Scientist: The target is the uncharacterized Bacillus subtilis protein YqkB: MNIHVTDAAKQALQQAFDANPGKKAQLRYDAEGCGCAVSGVPTIWLAEELTGQCEQLETNGIPLYIQSSQKVFFDDQMTIDYNEKAKTLALKSPAEMLSPRMSILVK

The starting antibody Fv, numbered sequentially along each chain, is: VH: QVQLVQSGAEVKKPGASVKVSCKASGYTGINYFVNWMRQAPGQGLEWMGWIFLIDGATTYADKFQGRVTFTLDTSISTAYMELSRLRSDDTAVYYCARQHVLLLYKLLYWGQGTLVTVSS VL: DVVMTQSPLSLPVTLGQPASISCRSSQSLLNSNGFNLVHWYLQKPGQSPQLLIYLAEYRDSGVPDRFSGSGSGTDFTLKISRVEAEDVGVYYCMQSFSDPGTFGQGTKLEIK

Predicted starting complex, target first:
Amino acid sequence: MNIHVTDAAKQALQQAFDANPGKKAQLRYDAEGCGCAVSGVPTIWLAEELTGQCEQLETNGIPLYIQSSQKVFFDDQMTIDYNEKAKTLALKSPAEMLSPRMSILVK
Amino acid sequence: QVQLVQSGAEVKKPGASVKVSCKASGYTGINYFVNWMRQAPGQGLEWMGWIFLIDGATTYADKFQGRVTFTLDTSISTAYMELSRLRSDDTAVYYCARQHVLLLYKLLYWGQGTLVTVSS
Amino acid sequence: DVVMTQSPLSLPVTLGQPASISCRSSQSLLNSNGFNLVHWYLQKPGQSPQLLIYLAEYRDSGVPDRFSGSGSGTDFTLKISRVEAEDVGVYYCMQSFSDPGTFGQGTKLEIK
Repeated sequence: MNIHVTDAAKQALQQAFDANPGKKAQLRYDAEGCGCAVSGVPTIWLAEELTGQCEQLETNGIPLYIQSSQKVFFDDQMTIDYNEKAKTLALKSPAEMLSPRMSILVK
Repeated sequence: QVQLVQSGAEVKKPGASVKVSCKASGYTGINYFVNWMRQAPGQGLEWMGWIFLIDGATTYADKFQGRVTFTLDTSISTAYMELSRLRSDDTAVYYCARQHVLLLYKLLYWGQGTLVTVSS
Repeated sequence: DVVMTQSPLSLPVTLGQPASISCRSSQSLLNSNGFNLVHWYLQKPGQSPQLLIYLAEYRDSGVPDRFSGSGSGTDFTLKISRVEAEDVGVYYCMQSFSDPGTFGQGTKLEIK
């Protein structure tokens, strides 16, 4: 699994890392969809501890983790982009937009 | 680029069954649902159910429960919908559509449709 | 099941004029993360449906910016700022908040 992070998205993520020293970024999807999370929309968690069996994703310089069990929901190639007007991250694959507004949640 | 190509039009008699195929080409990852819809002549879209490509789990709309079966042949990237005990009000264009698991009911890629005509 | 009610069901429009289509749900479609789980499709004559707007407000790639979606909770609107001949067809809203997903009845847009 490989994720390209655009320059604008790197800046937004770096600002979040700088504001939250010692926290690690994890790409997450709530596959259960039982009214607790956005159905079909992933998020980035910033937390001091990674939960579950996590692995580091291949990126262009941004340290990002995923639970091994959640990898099946994501594409092998993805991009994290940034919408300057909306001031939000987005997640996309070569085929489609996967999330038009991807939140960073501090835990 | 995903393309979905469905099997050709079919003419059936009441009481028969029909099996429509939906073959994916291009990116063929399994992190998708295949949805099935139909559209009777001059009518709106009706959701029939879906099949999850990862594990083959199915959900059928109540109206079709007991008459419809979804199956997969992952070796050829093809999903199937079989509708049994056909009656004249099953005459419709049947569509498959692929949906990424991350965004439910965002039906971006549709097949071209398969006309099934049920007449005596 | 969630009922999706479209208005109007028939929409004759003069070329170059705006058009607006309403979709009302029988329950709120706003989830806890602030997304409205409703999508808009256009079925042009003789074609399969195509996605226009997802999550109430986001245009799919390649959809012209004269199309916009808005609304929250139970009331949603698709707007075309300036109707073109290629916009003719039937427009459907669809909800993804509750299983099973459900479509509105459709709005047939025609050039008068």

All structures and binding effects here are predicted rather than measured.

What happens with leucine in place of heavy-chain Lys106 and glutamate in place of light-chain Asn33?

Colleague: The candidate ranks about the same, and only an improvement replaces the parent. Leucine loses lysine's salt bridge to target Glu96 and hydrogen bond to target Met97. Glutamate keeps a backbone bond to target Arg101 and adds packing against target Val41. The pose also shifts, so new contacts may compensate.

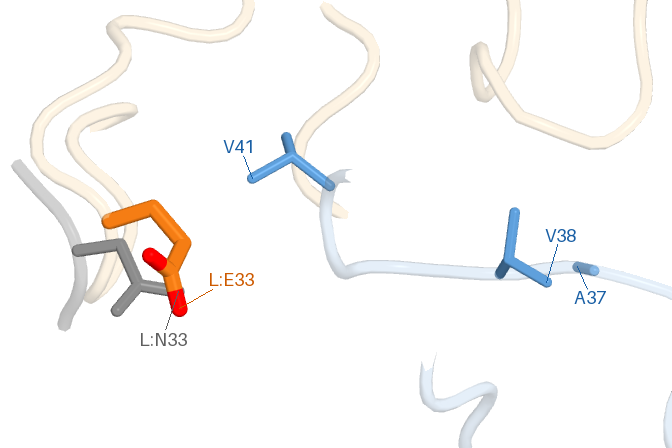
The light-chain Glu33 substitution, with the old side chain gray, the new orange, and target Ala37, Val38 and Val41 blue. These views use one predicted model apiece and draw its polar contacts as dashes; the discussion ignores those that don't recur across predictions.

Scientist: And light-chain alanine in place of Asn31, with isoleucine in place of Ser32?

Colleague: Predicted affinity is lower. Both gain contact with target Cys34, but bonds to target Ala95, Glu96 and Arg101 disappear elsewhere, perhaps outweighing that gain.

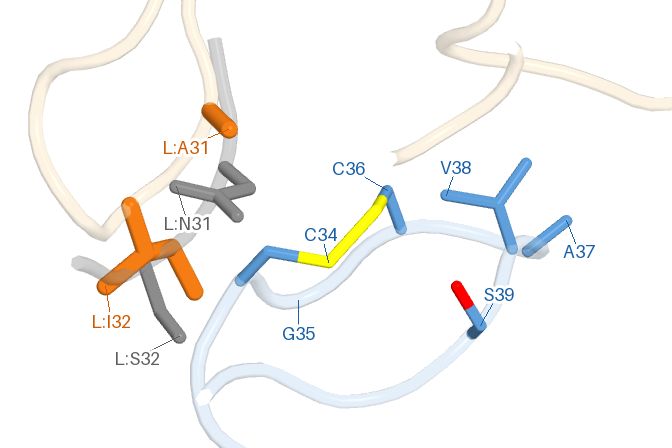
Light-chain substitutions Ala31 and Ile32, with target Cys34 through Ser39.

Scientist: What about light-chain arginine in place of Ser32 and aspartate in place of Asn33?

Colleague: The ranking hardly moves. Arginine gains a backbone hydrogen bond to target Glu32, but aspartate puts a like charge near that glutamate, possibly cancelling the benefit.

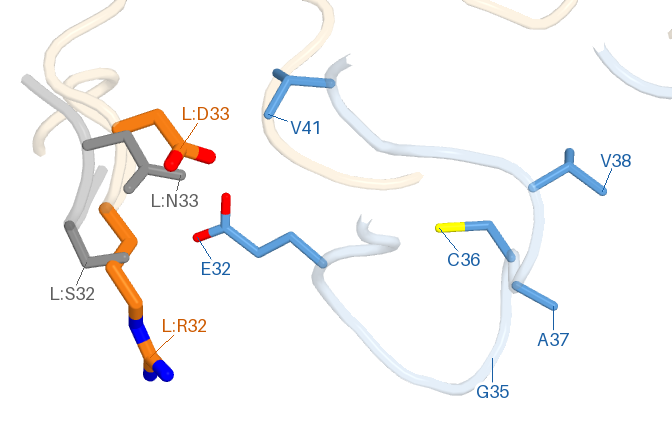
Light-chain substitutions Arg32 and Asp33, with target Glu32 and Val41.

Scientist: Light-chain methionine in place of Phe35 and glutamine in place of Ser98?

Colleague: This pair underperforms in silico. Methionine keeps the ring's contact with target Val41 but loses target Arg101. Glutamine's new contact with target Cys36 apparently cannot compensate.

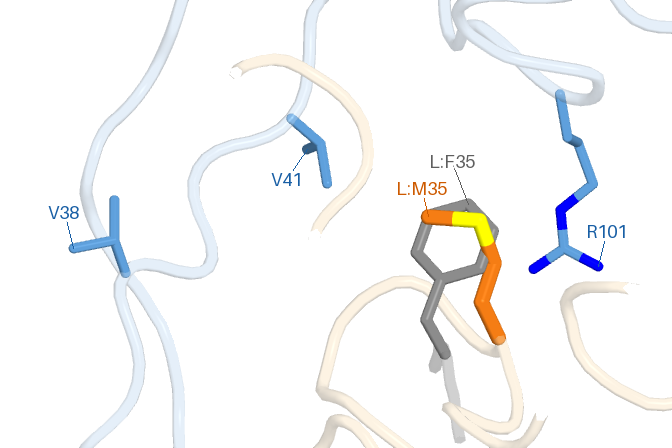
The light-chain Met35 substitution, with target Val41 and Arg101.

Scientist: How about heavy-chain tryptophan in place of Ile54 and valine in place of Lys106?

Colleague: That is computed to be unfavorable. Tryptophan, though larger, simply meets target Val72 as isoleucine does, while valine forfeits lysine's bonds to target Glu96 and Met97.

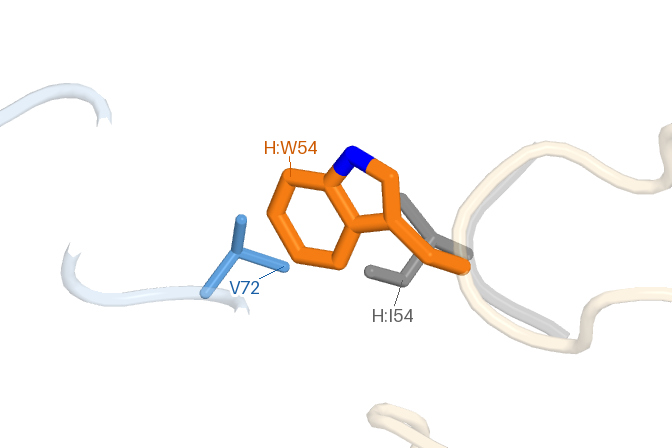
The heavy-chain Trp54 substitution, with target Val72.

Scientist: Heavy-chain tyrosine in place of Phe33 and glycine in place of Tyr105?

Colleague: The candidate ranks slightly better and becomes the parent. Tyr33 gains packing against target Val38, while position 105 has no stable contact either way. Heavy-chain Trp50 and Leu104 also reach target Ala37 and Val41, respectively, so covering this nonpolar stretch may help.

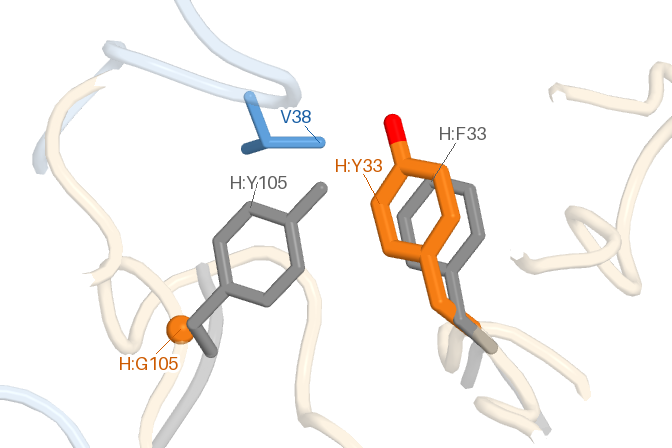
Heavy-chain substitutions Tyr33 and Gly105, with target Val38.

Scientist: What of heavy-chain arginine in place of Tyr27 and methionine in place of Val101?

Colleague: They are predicted to weaken binding. Arginine loses tyrosine's contacts with target Asp75 and Asp76. Methionine stays against target Phe73, but heavy-chain Asn31 and Ile54 lose their packing there.

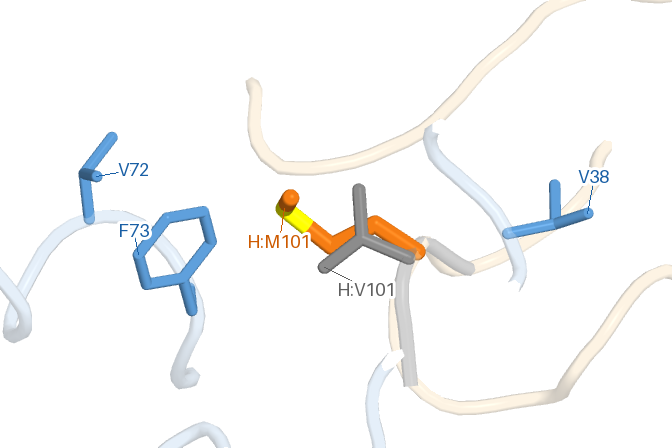
The heavy-chain Met101 substitution, with target Val72 and Phe73.

Scientist: Light-chain arginine in place of Ser32, now with tyrosine in place of Phe97?

Colleague: Predicted affinity is essentially unchanged. Arginine trades serine's hydrogen bond for salt bridges to target Asp30 and Glu32, while tyrosine only grazes the target. Heavy-chain contacts lost around target Asp75 may offset the bridges.

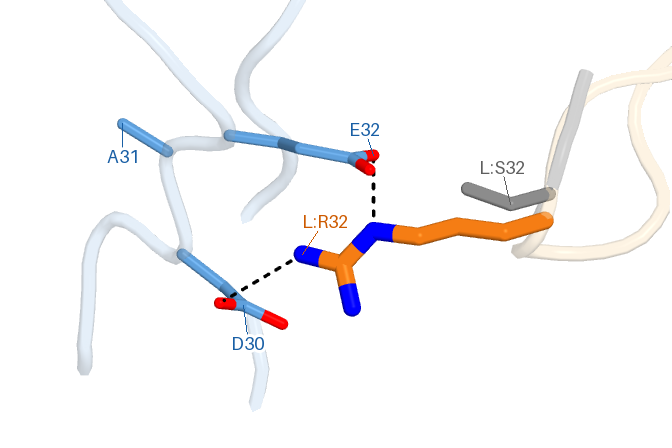
The light-chain Arg32 substitution, with target Asp30 and Glu32.

Scientist: And threonine in place of heavy-chain Leu103, with alanine in place of light-chain Asn31?

Colleague: This outperforms the parent in silico, and both substitutions carry forward. Threonine keeps leucine's contact with target Leu98 but leaves target Glu96, and alanine just brushes target Cys34. Removing a greasy group from beside a charge might help, but the contacts offer no clear explanation.

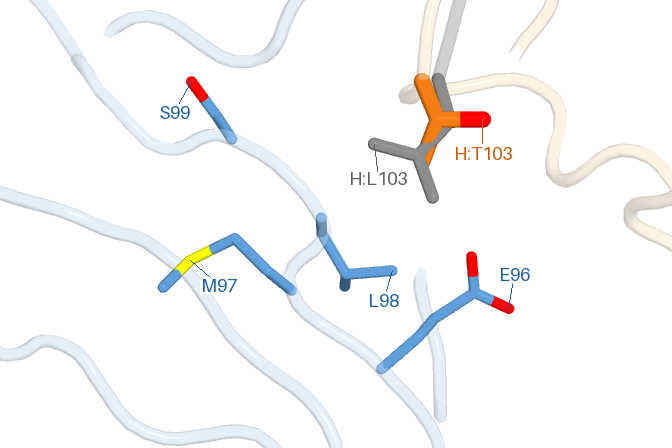
The heavy-chain Thr103 substitution, with target Glu96 and Leu98.

Scientist: Heavy-chain alanine in place of Tyr27 and tryptophan in place of His100?

Colleague: That ranks far worse. Position 27 makes little contact before or after. Tryptophan touches more of the target but loses histidine's hydrogen bond to target Asp75, as does heavy-chain Asn31. Covering a carboxylate while removing its partners is plausibly costly.

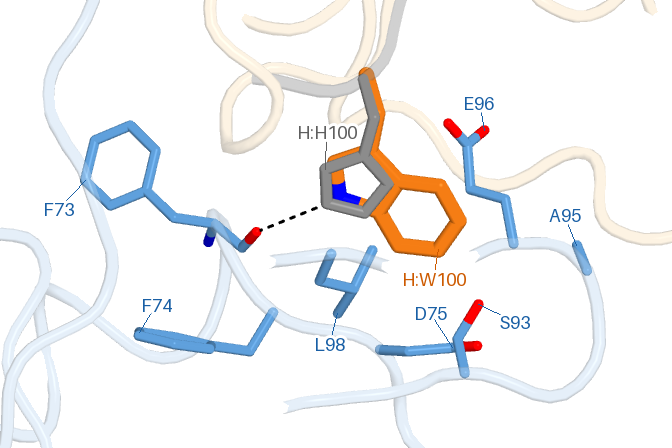
The heavy-chain Trp100 substitution, with target Phe73, Asp75 and Glu96.

Scientist: How about light-chain leucine in place of Asp99 and phenylalanine in place of Gly101?

Colleague: Predicted affinity is slightly higher, making this the parent. Neither old residue holds a contact, whereas leucine rests on target Ala37 and phenylalanine on target Val38, pairing hydrophobic side chains with nonpolar partners.

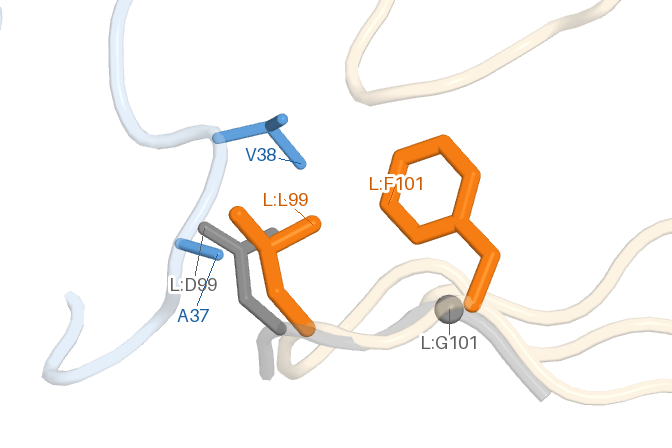
Light-chain substitutions Leu99 and Phe101, with target Ala37 and Val38.

Scientist: Glutamine in place of heavy-chain Leu104 and isoleucine in place of light-chain Ser32?

Colleague: The computed effect is neutral. Glutamine keeps leucine's contact with target Val41 but loses target Ser39. Isoleucine drops serine's bond to target Gly33 yet lies against target Cys34 and Gly35, seemingly an even trade.

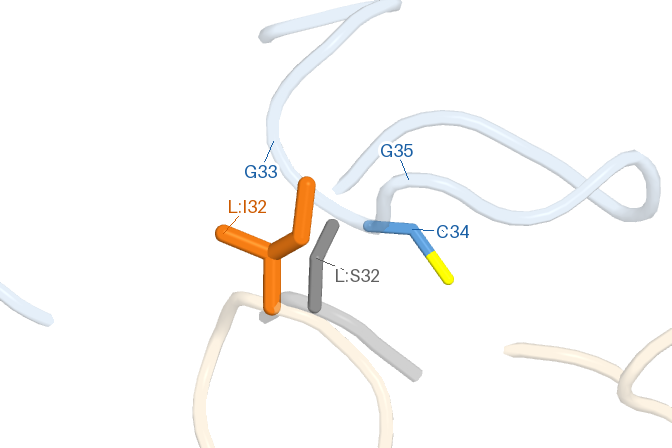
The light-chain Ile32 substitution, with target Gly33 through Gly35.

Scientist: What about heavy-chain tyrosine in place of Leu102 and aspartate in place of Leu104?

Colleague: Predicted affinity is much lower. Leu102 nestles among target Tyr29, Pro42, Phe74 and Leu98; tyrosine gains other contacts but loses the last of these. Aspartate gives up close packing on target Ser39 and Val41. Polar groups probably suit this largely hydrophobic patch poorly, though neither substitution is isolated.

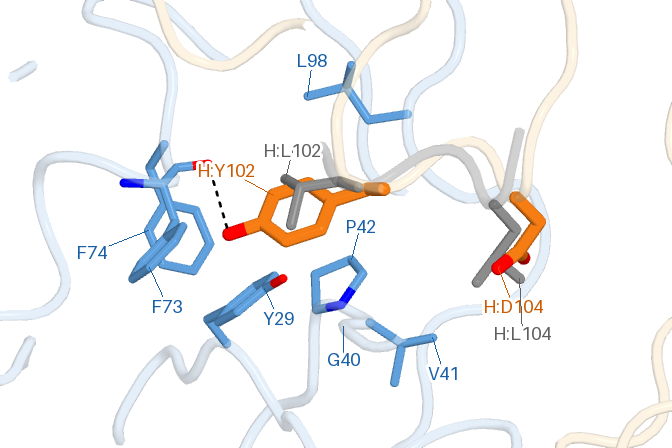
Heavy-chain substitutions Tyr102 and Asp104, with target Tyr29, Val41 and Phe74.

Scientist: Heavy-chain phenylalanine in place of Thr103 and tryptophan in place of Tyr109?

Colleague: The candidate ranks worse. Phenylalanine spreads across target Glu96 through Leu98, tryptophan loses tyrosine's hydrogen bond to target Ala95, and heavy-chain Lys106 loses its salt bridge. Extra packing seems a poor exchange for those bonds.

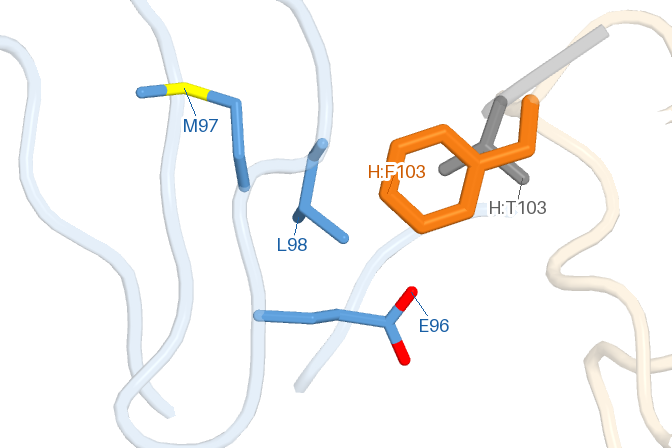
The heavy-chain Phe103 substitution, with target Glu96 through Leu98.

Scientist: And alanine in place of heavy-chain Leu108, with glycine in place of light-chain Ser32?

Colleague: It ranks level with the parent. Packing on target Glu96 and Cys34 dwindles, although glycine still bonds to the latter's backbone. Both original side chains look dispensable.

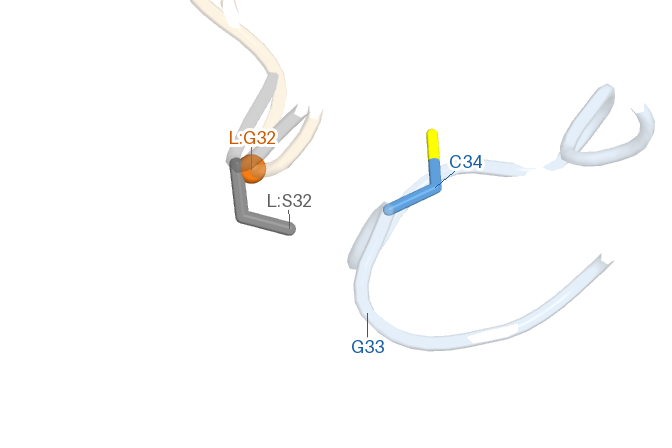
The light-chain Gly32 substitution, with target Gly33 and Cys34.

Scientist: Lysine in place of heavy-chain Leu108 and methionine in place of light-chain Phe35?

Colleague: Little change in binding is predicted. Lysine exchanges packing on target Glu96 for a hydrogen bond to target Ala95. Methionine here preserves the ring's contacts with target Pro100 and Arg101.

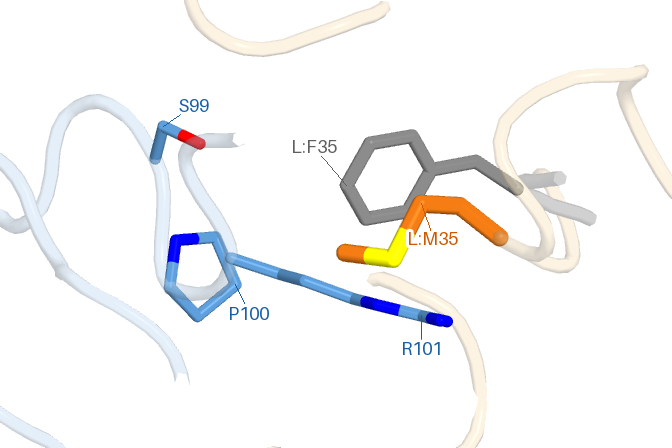
The light-chain Met35 substitution, with target Pro100 and Arg101.

Scientist: What of light-chain tyrosine in place of Phe97 and glutamine in place of Ser98?

Colleague: They match the parent in silico. Tyrosine retains phenylalanine's contacts and adds a hydrogen bond to target Cys34, while glutamine only skims target Ala37. Light-chain Phe101 leaves target Val38, perhaps erasing any gain.

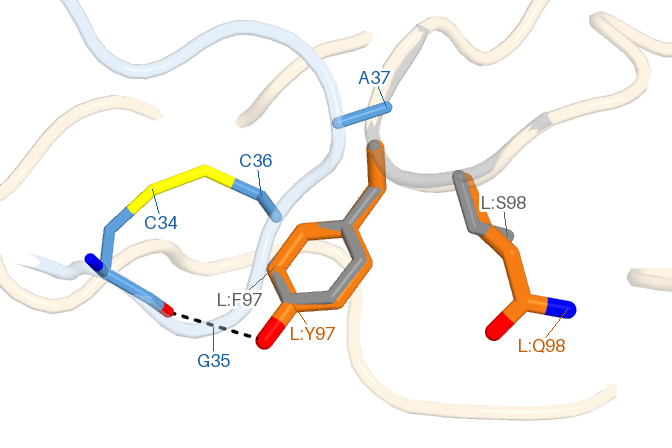
Light-chain substitutions Tyr97 and Gln98, with target Cys34 through Ala37.

Scientist: Lysine in place of heavy-chain Asn31 and tyrosine in place of light-chain Leu99?

Colleague: Predicted affinity holds steady. Lysine replaces hydrogen bonds to target Phe73 and Asp75 with packing, while tyrosine covers target Val38 as well as Ala37, possibly balancing the loss.

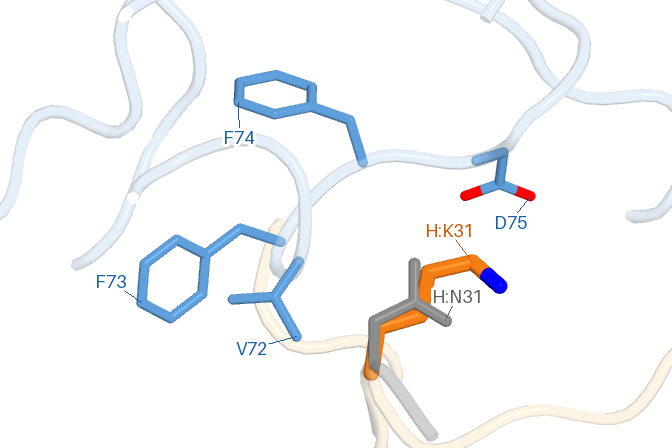
The heavy-chain Lys31 substitution, with target Val72 through Asp75.

Scientist: Heavy-chain phenylalanine in place of Val101 and asparagine in place of Lys106?

Colleague: This ranks about the same. Phenylalanine reaches target Tyr29 besides Phe73. Asparagine loses lysine's bonds, but heavy-chain Arg98 forms a salt bridge to target Glu96, which may compensate.

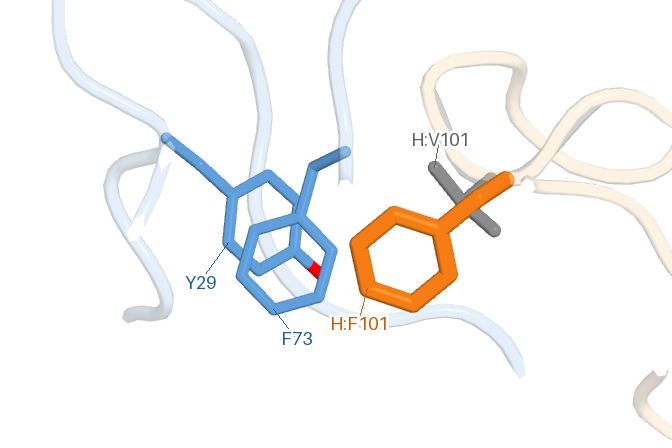
The heavy-chain Phe101 substitution, with target Tyr29 and Phe73.

Scientist: Which candidate is best overall?

Colleague: This one, which ranks far better than the start and has a confidently predicted interface: VH: QVQLVQSGAEVKKPGASVKVSCKASGYTGINYYVNWMRQAPGQGLEWMGWIFLIDGATTYADKFQGRVTFTLDTSISTAYMELSRLRSDDTAVYYCARQHVLTLGKLLYWGQGTLVTVSS VL: DVVMTQSPLSLPVTLGQPASISCRSSQSLLASNGFNLVHWYLQKPGQSPQLLIYLAEYRDSGVPDRFSGSGSGTDFTLKISRVEAEDVGVYYCMQSFSLPFTFGQGTKLEIK

It carries heavy-chain Tyr33, Thr103 and Gly105, with light-chain Ala31, Leu99 and Phe101. They arrive in pairs, so none earns individual credit.

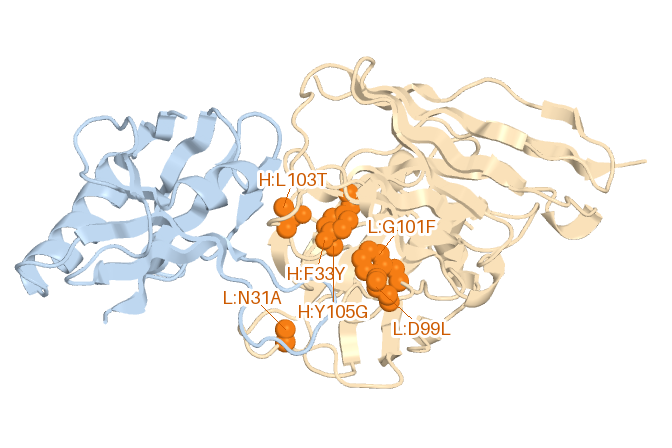
The final complex, with the target pale blue, the binder pale orange and substituted side chains as orange spheres.

Scientist: What does this target want from a binder?

Colleague: The predictions favor a hydrophobic center, with heavy-chain Leu102 among target Tyr29, Pro42, Phe74 and Leu98, heavy-chain Leu104 on target Val41, and heavy-chain Ile54 and Val101 around target Phe73. They also favor nonpolar cover for target Ala37 and Val38, as from light-chain Leu99 and Phe101. Light-chain Phe35, Tyr54, Leu55 and Tyr58 supply rings and aliphatic surface around target Pro100.

Around that center, they favor polar heavy-chain partners: His100 for target Asp75, Tyr109 for the backbone of target Ala95, and a small Thr103 beside target Leu98. Heavy-chain Lys106 pairs with target Glu96 but is sometimes replaceable.

They disfavor combinations that put bulky rings at heavy-chain positions 100, 102 or 103, or a negative charge at 104. More contact alone does not reliably raise predicted affinity, especially when it costs existing polar bonds.